A nanobody against an acyl carrier protein

The surface this nanobody covers is a patch of helices and loops on an acyl carrier protein from Actinomycetes, where hydrophobic side chains lie among acidic ones. Nothing here has been assayed: every structure and every effect on binding is a model's prediction.

Target sequence: MSTEPTEAPARDEVESTVHRLLAEILYVEPEEVDLETGFIDLGLDSILAVEYVAQLKSELGVSETIEELHDLGTPRALVDHILAESAAA

Starting nanobody: QVQLQESGGGLVQAGGSLRLSCAASGSISSFLRMDWDRQAPGKQRELVATILRTGSIKYADSVKGRFTISRDNAKNTVYLQMNSLKPEDTAVYYCNALERLSFRHIEEYWGQGTQVTVSS

The two are predicted to dock like this:
């Protein structure tokens, strides 16, 4: 059994931030946002996505592009991607 | 159904100013964003300015410092103040809005457009 090196952001912290920013930008109640509903279905169009990506960078230090966000498709996939990139760094 | 109606377009000399208005037929408090787009003949429609429900504002690089978007929620109206106009600003200007009607229902509205012509 080995310990993973370094500080990676905790899953709860990443999920909370991803979730909160979506709720703020998309005008939904935080409890209504689930991680499996696609960004397009939630109403995150290209214009709103620009703001979301900027806020993710500001709060989590990530540099996802709008194209990557679209390819990931869901908040769950985004969370998993951020955590995977943290661990690989 | 919300309807958007633009007004304030017209003919103006280069260096002049115009103020466009976009009046909504209902409350804009539930809109996620309201935008101004423009389309010149033979060109693709381009985003000019946007104001988000959060209050964030974005401009196309070609209009920064000359155009100002604002909104008046009491009047259900978004404005575009256009200063230092150039012939390159000649286009039909469209108001566009995105509204959340329910958790899974987003509706997009477009106005019919208003012509802005800037003569040299």

Numbering runs sequentially along each chain, without an antibody scheme. At the start, the binder's CDR1 loop rests on the target's Leu26, Tyr27, Ile47 and Leu48 and forms a salt bridge with Asp45. CDR2 reaches the target's Glu51, while CDR3 lies across Val28, Glu32, Leu42 and Gly43. Each step makes one or two swaps in the binder and is compared with the best design so far.

Up, down, or flat: binding after leucine 52 to tyrosine?

Prediction: Sharply down. In CDR2, Leu52 packs against the target's Leu48 and Glu51. With tyrosine, the model finds no reliable way to seat the binder, perhaps because a rigid ring is too bulky here. Leucine stays.

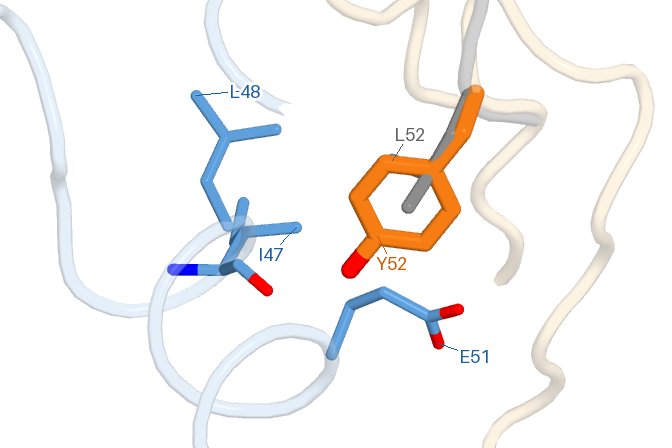
Leucine 52 to tyrosine, overlaid on the earlier pose, with the old side chain gray, the new one orange, and target Ile47, Leu48 and Glu51 blue. Here and below, any dashes link polar atoms that lie close in one sampled model; a bond that most other predictions lack is treated as absent in the text.

If we swap arginine 100 to leucine, does the binder hold on any differently?

Prediction: Yes, it loses much of its hold. From CDR3, Arg100 hydrogen-bonds to the target's backbone at Leu26 and Leu42 and lies against Val28. A leucine side chain cannot donate hydrogen bonds, which may be why no convincing pose emerges. Arginine stays.

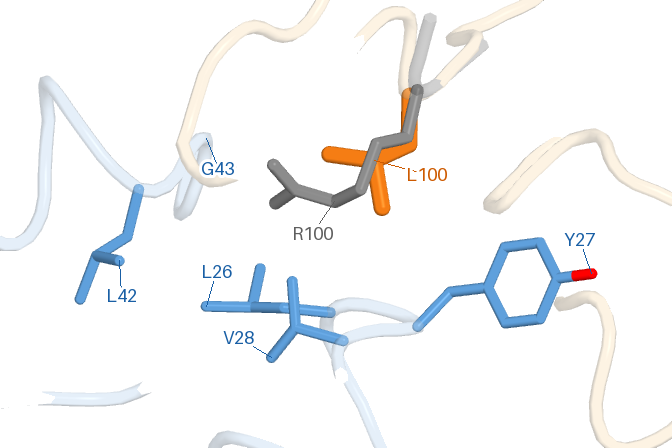
Arginine 100 to leucine, overlaid on the earlier pose near target Leu26, Val28 and Leu42.

Can you tell how binding shifts, if at all, with leucine 52 to phenylalanine plus leucine 98 to phenylalanine?

Prediction: It shifts far downward. Leu98 in CDR3 only grazes the target's Gly43, Asp45 and Leu48, and the variant has no dependable pose. Crowding at 52 would fit the tyrosine result, but either swap could be responsible. Both are dropped.

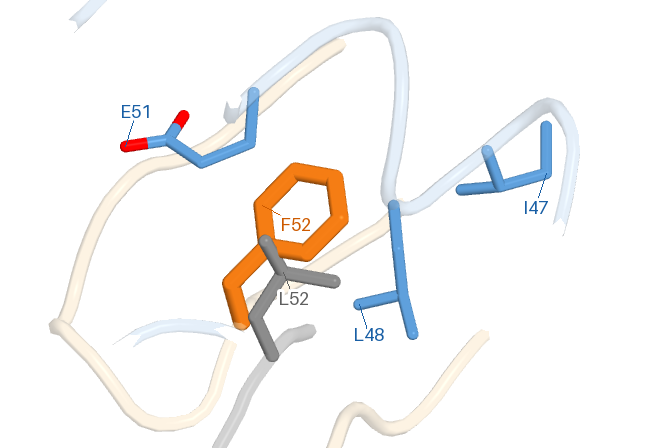
Leucine 52 to phenylalanine beside target Ile47, Leu48 and Glu51.

What does arginine 104 to serine do to the strength of the complex?

Prediction: Nothing notable. Arg104 in CDR3 just brushes the target's Thr37 and Asp41, and serine makes no lasting contact. A positive charge near an acid evidently need not contribute much. The starting design stands.

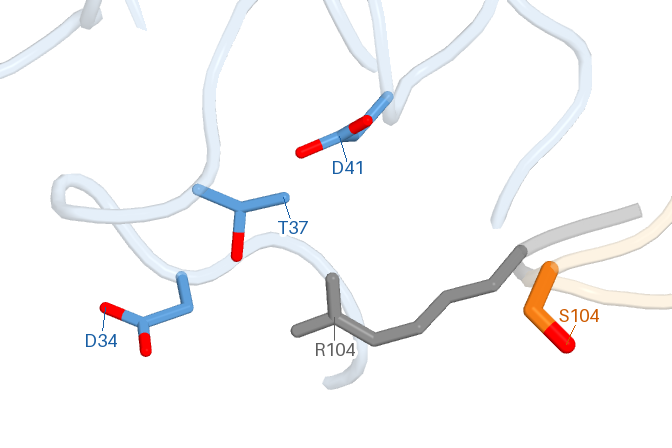
Arginine 104 to serine near target Asp34, Thr37 and Asp41.

Does binding go up, go down or stay flat after phenylalanine 103 to tyrosine?

Prediction: Up. Phe103 in CDR3 packs against the target's Val28, Glu32 and Leu42. Tyrosine lies against Glu32, Val33 and Leu42 and adds hydrogen bonds to the backbone of Glu32 and Asp34. Its hydroxyl probably anchors the ring to polar atoms that phenylalanine leaves unused. This becomes the best design so far.

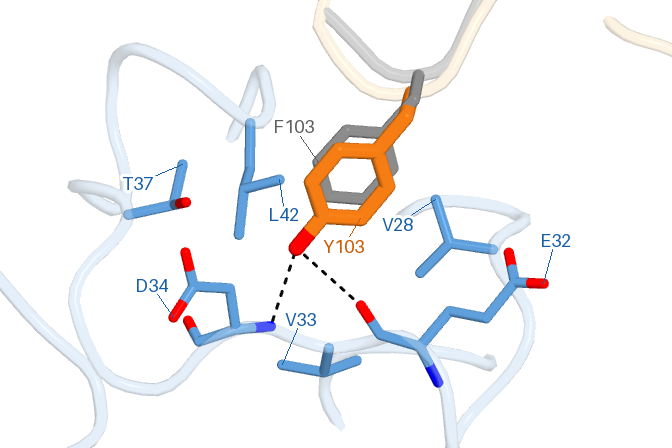
Phenylalanine 103 to tyrosine among target Glu32, Val33, Asp34 and Leu42.

With arginine 53 to valine and tyrosine 103 to lysine, does the grip change?

Prediction: Yes, it loosens greatly. Arg53 in CDR2 had rested on the target's Tyr27, and Tyr103 had supplied both packing and backbone hydrogen bonds. The variant cannot be placed with confidence. Either loss could matter, and neither swap is kept.

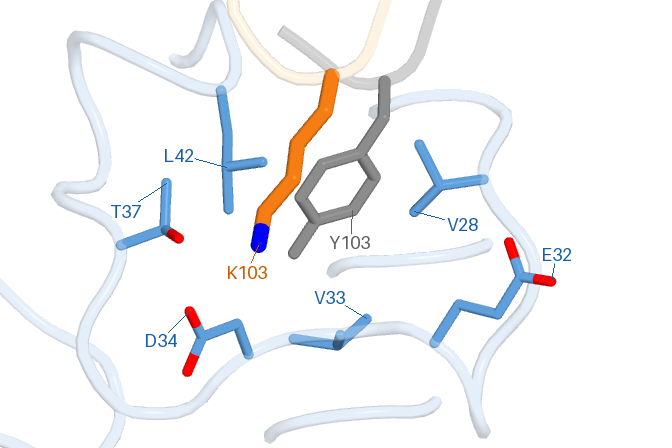
Tyrosine 103 to lysine, overlaid on the earlier pose near target Glu32, Asp34 and Leu42.

How does binding shift, if at all, with lysine 58 to arginine and isoleucine 106 to valine?

Prediction: Upward. In CDR2, Arg58 preserves lysine's salt bridge to the target's Glu51 and adds packing against Val50. In CDR3, Val106 sits on the target's Gly43 as isoleucine did. The added packing is a plausible cause, but neither swap is tested alone. Both carry forward.

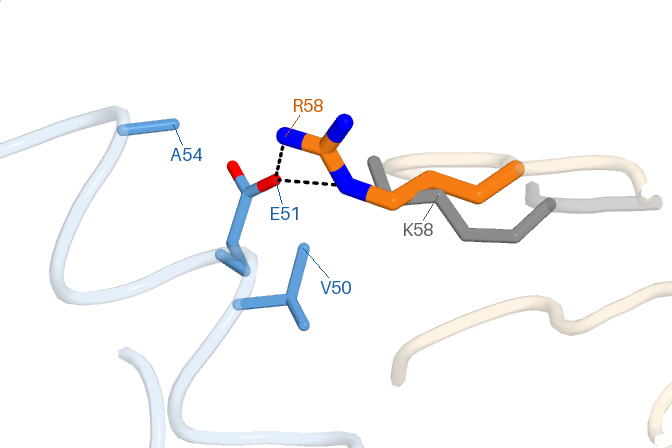
Lysine 58 to arginine beside target Val50, Glu51 and Ala54.

What does arginine 104 to threonine do to the complex?

Prediction: Nothing much. Arg104 now hydrogen-bonds to the target's Thr37. Threonine hardly reaches Thr37 or Asp41, although the binder's Tyr103 picks up contact with Thr37. As with serine, the arginine seems dispensable, but with no gain it stays.

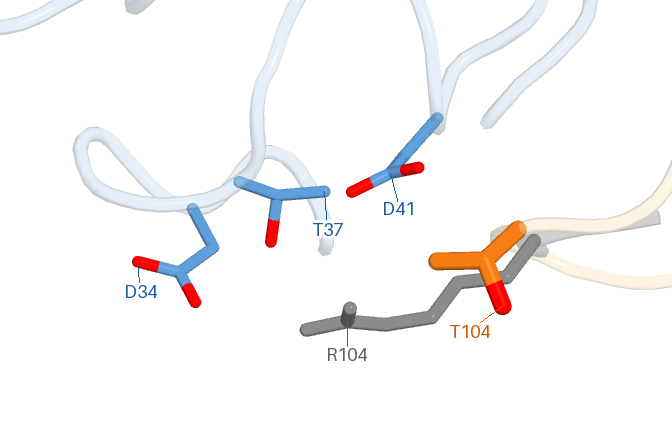
Arginine 104 to threonine near target Asp34, Thr37 and Asp41.

Up, down, or flat: binding after arginine 100 to leucine in the present design?

Prediction: Far down, again without a trustworthy pose. Here Arg100 packs on the target's Tyr27 as well as Val28, while holding the backbone of Leu26 and Leu42. Gains elsewhere apparently cannot cover its loss, so it remains.

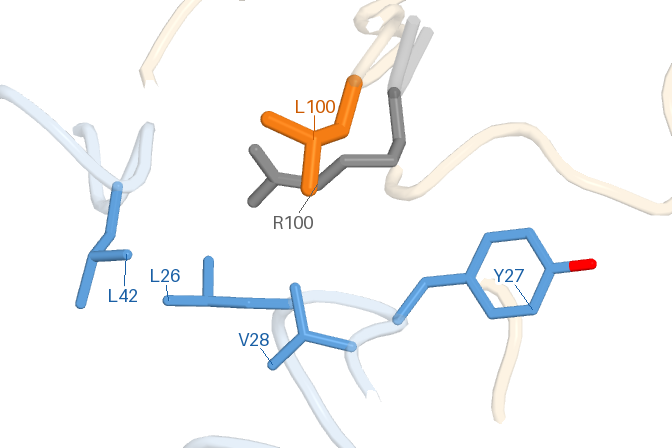
Arginine 100 to leucine, overlaid on the earlier pose near target Leu26, Tyr27, Val28 and Leu42.

If we swap serine 56 to threonine, does the binder hold on differently?

Prediction: Not really. Both side chains offer a hydroxyl from CDR2, and both hydrogen-bond to the target's Glu51. Threonine also packs against that glutamate, to no clear benefit. Serine stays.

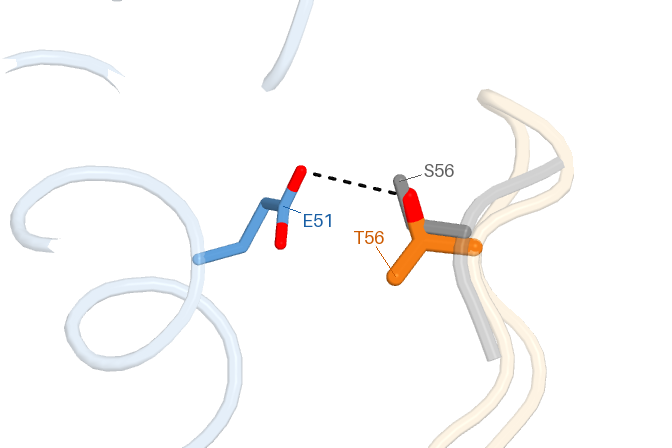
Serine 56 to threonine beside target Glu51.

Can you say how binding responds to arginine 58 to leucine?

Prediction: It hardly shifts. Leucine gives up the salt bridge to the target's Glu51 but still packs on Val50. That suggests the charge matters little here, perhaps because an exposed ion pair competes with water. Arginine is retained.

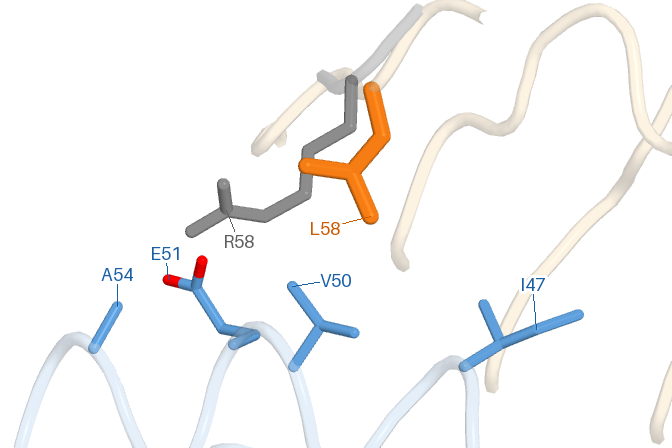
Arginine 58 to leucine near target Ile47, Val50 and Glu51.

What do threonine 54 to valine and arginine 104 to threonine together do to the complex?

Prediction: They weaken it greatly. Thr54 in CDR2 only skims the target's Glu24 and Ile25, and the hydrogen bond from Arg104 to the target's Thr37 has looked expendable. These contacts do not explain why no reliable pose is found. The pair is set aside.

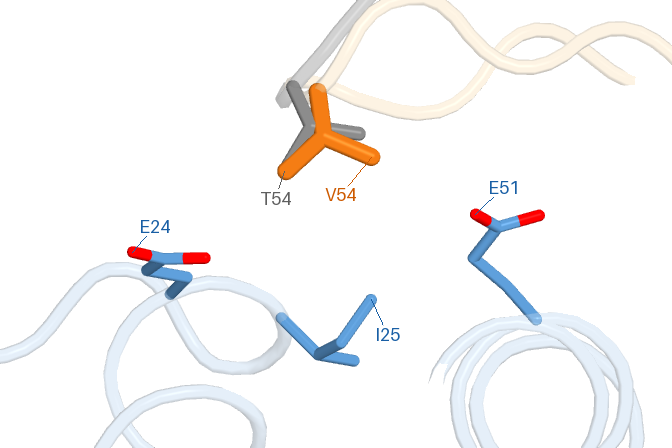
Threonine 54 to valine near target Glu24, Ile25 and Glu51.

Is binding up, down or flat after arginine 53 to asparagine?

Prediction: Down. Asparagine still packs on the target's Tyr27, and the backbone of the binder's Ser29 even gains a hydrogen bond to that tyrosine. The contacts alone do not explain the drop; arginine's length, or its charge near an acidic surface, may help. Arg53 stays.

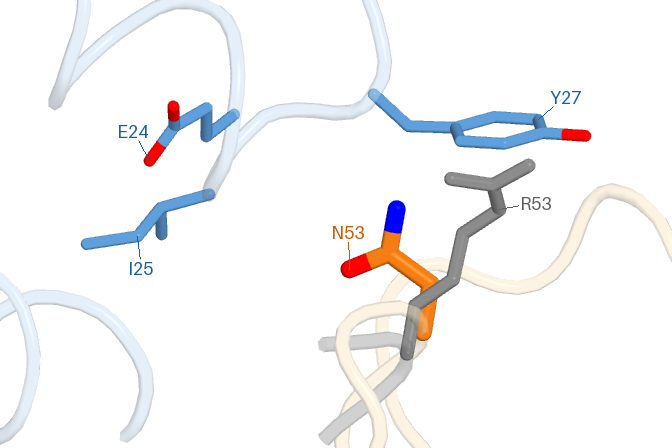
Arginine 53 to asparagine beside target Glu24, Ile25 and Tyr27.

If we swap aspartate 35 to glutamate, does the hold change?

Prediction: Yes, it loses hold. Either acid, at the end of CDR1, scarcely meets the target's Ile47. Yet the binder's Arg33 loses its packing on the target's Leu48, and framework Leu47 loses the target's Ile47. The longer side chain may displace its neighbours, outweighing a new contact between the binder's Tyr103 and the target's Thr37. Aspartate stays.

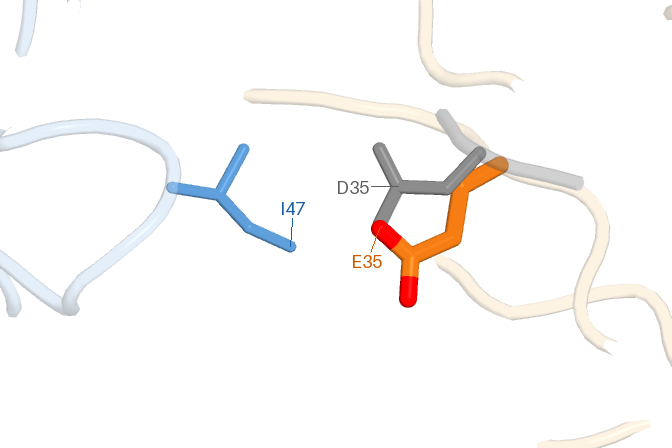
Aspartate 35 to glutamate near target Ile47.

How does binding shift, if at all, with threonine 54 to valine alone?

Prediction: Upward. Valine replaces a hydroxyl with a methyl group and lightly touches the target's Glu51 as well as Glu24 and Ile25. Such faint contacts explain little. Nor do they show why this swap fared so badly alongside Thr104, a warning that effects need not add. Val54 joins the best design so far.

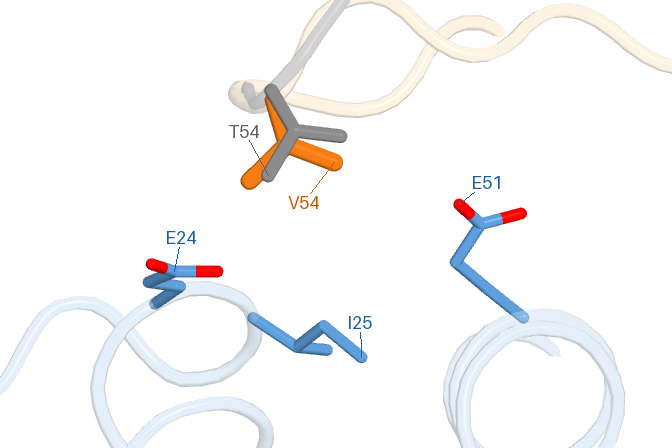
Threonine 54 to valine near target Glu24, Ile25 and Glu51.

What does arginine 100 to glutamate do to the strength of the complex?

Prediction: It weakens it severely, leaving no credible pose. Arginine presumably donates its hydrogen bonds to the backbone carbonyls of the target's Leu26 and Leu42. Glutamate, like leucine, cannot do that, and it also brings negative charge to an acidic protein. Arginine stays.

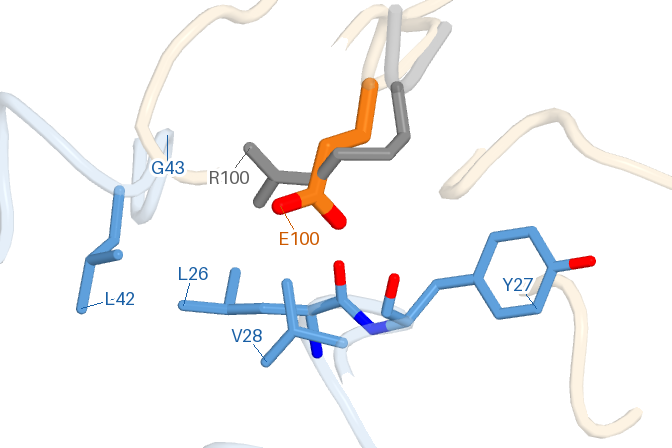
Arginine 100 to glutamate, overlaid on the earlier pose near target Leu26, Tyr27 and Leu42.

Up, down, or flat: binding after arginine 100 to phenylalanine with tyrosine 103 to leucine?

Prediction: Steeply down, and the model cannot settle on a pose. Neither new side chain can hydrogen-bond to the target's backbone, as Arg100 did at Leu26 and Leu42 and Tyr103 at Glu32 and Asp34. Earlier steps make position 100 a suspect, but the blame cannot be divided. Both swaps are discarded.

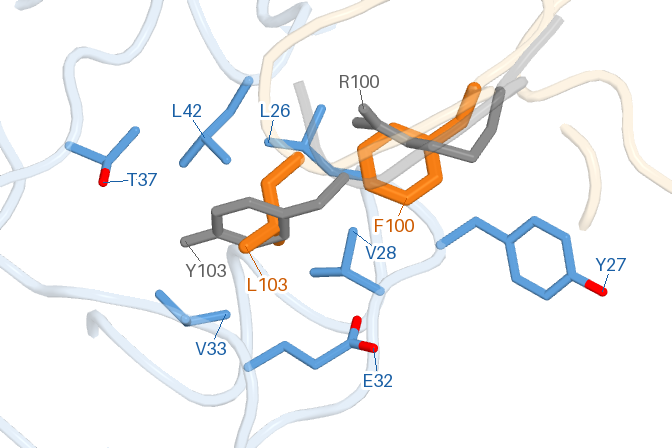
Arginine 100 to phenylalanine and tyrosine 103 to leucine, overlaid on the earlier pose near target Leu26, Val28, Glu32 and Leu42.

The best design overall carries threonine 54 to valine, lysine 58 to arginine, phenylalanine 103 to tyrosine and isoleucine 106 to valine. It is predicted to bind far better than the start, with a confidently modelled interface.

Final nanobody: QVQLQESGGGLVQAGGSLRLSCAASGSISSFLRMDWDRQAPGKQRELVATILRVGSIRYADSVKGRFTISRDNAKNTVYLQMNSLKPEDTAVYYCNALERLSYRHVEEYWGQGTQVTVSS

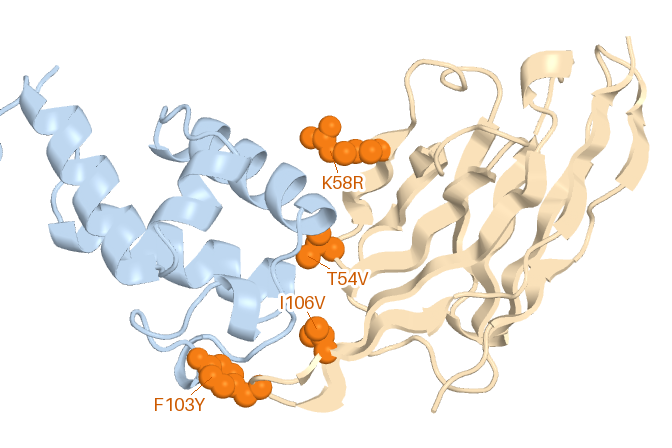
The final complex, with the target pale blue, the binder pale orange and the changed side chains as orange spheres.

So what does this target want from a binder? The predictions favor CDR3 side chains that both pack and hydrogen-bond to its backbone: Arg100 reaching the target's Leu26 and Leu42, and Tyr103 reaching Glu32 and Asp34. They favor leucine at 52 against the target's Leu48, arginine at 53 on Tyr27, and valine at 54 while Arg104 is present. The binder's Ser30, Leu32, Arg33, Leu47 and Thr50, never swapped, complete the cover over the target's Tyr27, Asp45, Ile47 and Leu48.

There is more latitude at 56, where serine or threonine serves, and at 58, where arginine and leucine both reach the target's Val50; the final model lacks the salt bridge from 58 altogether. The predictions argue against hydrophobic or acidic replacements at 100, tyrosine and possibly other rings at 52, asparagine at 53, glutamate at 35, and pairing Val54 with Thr104.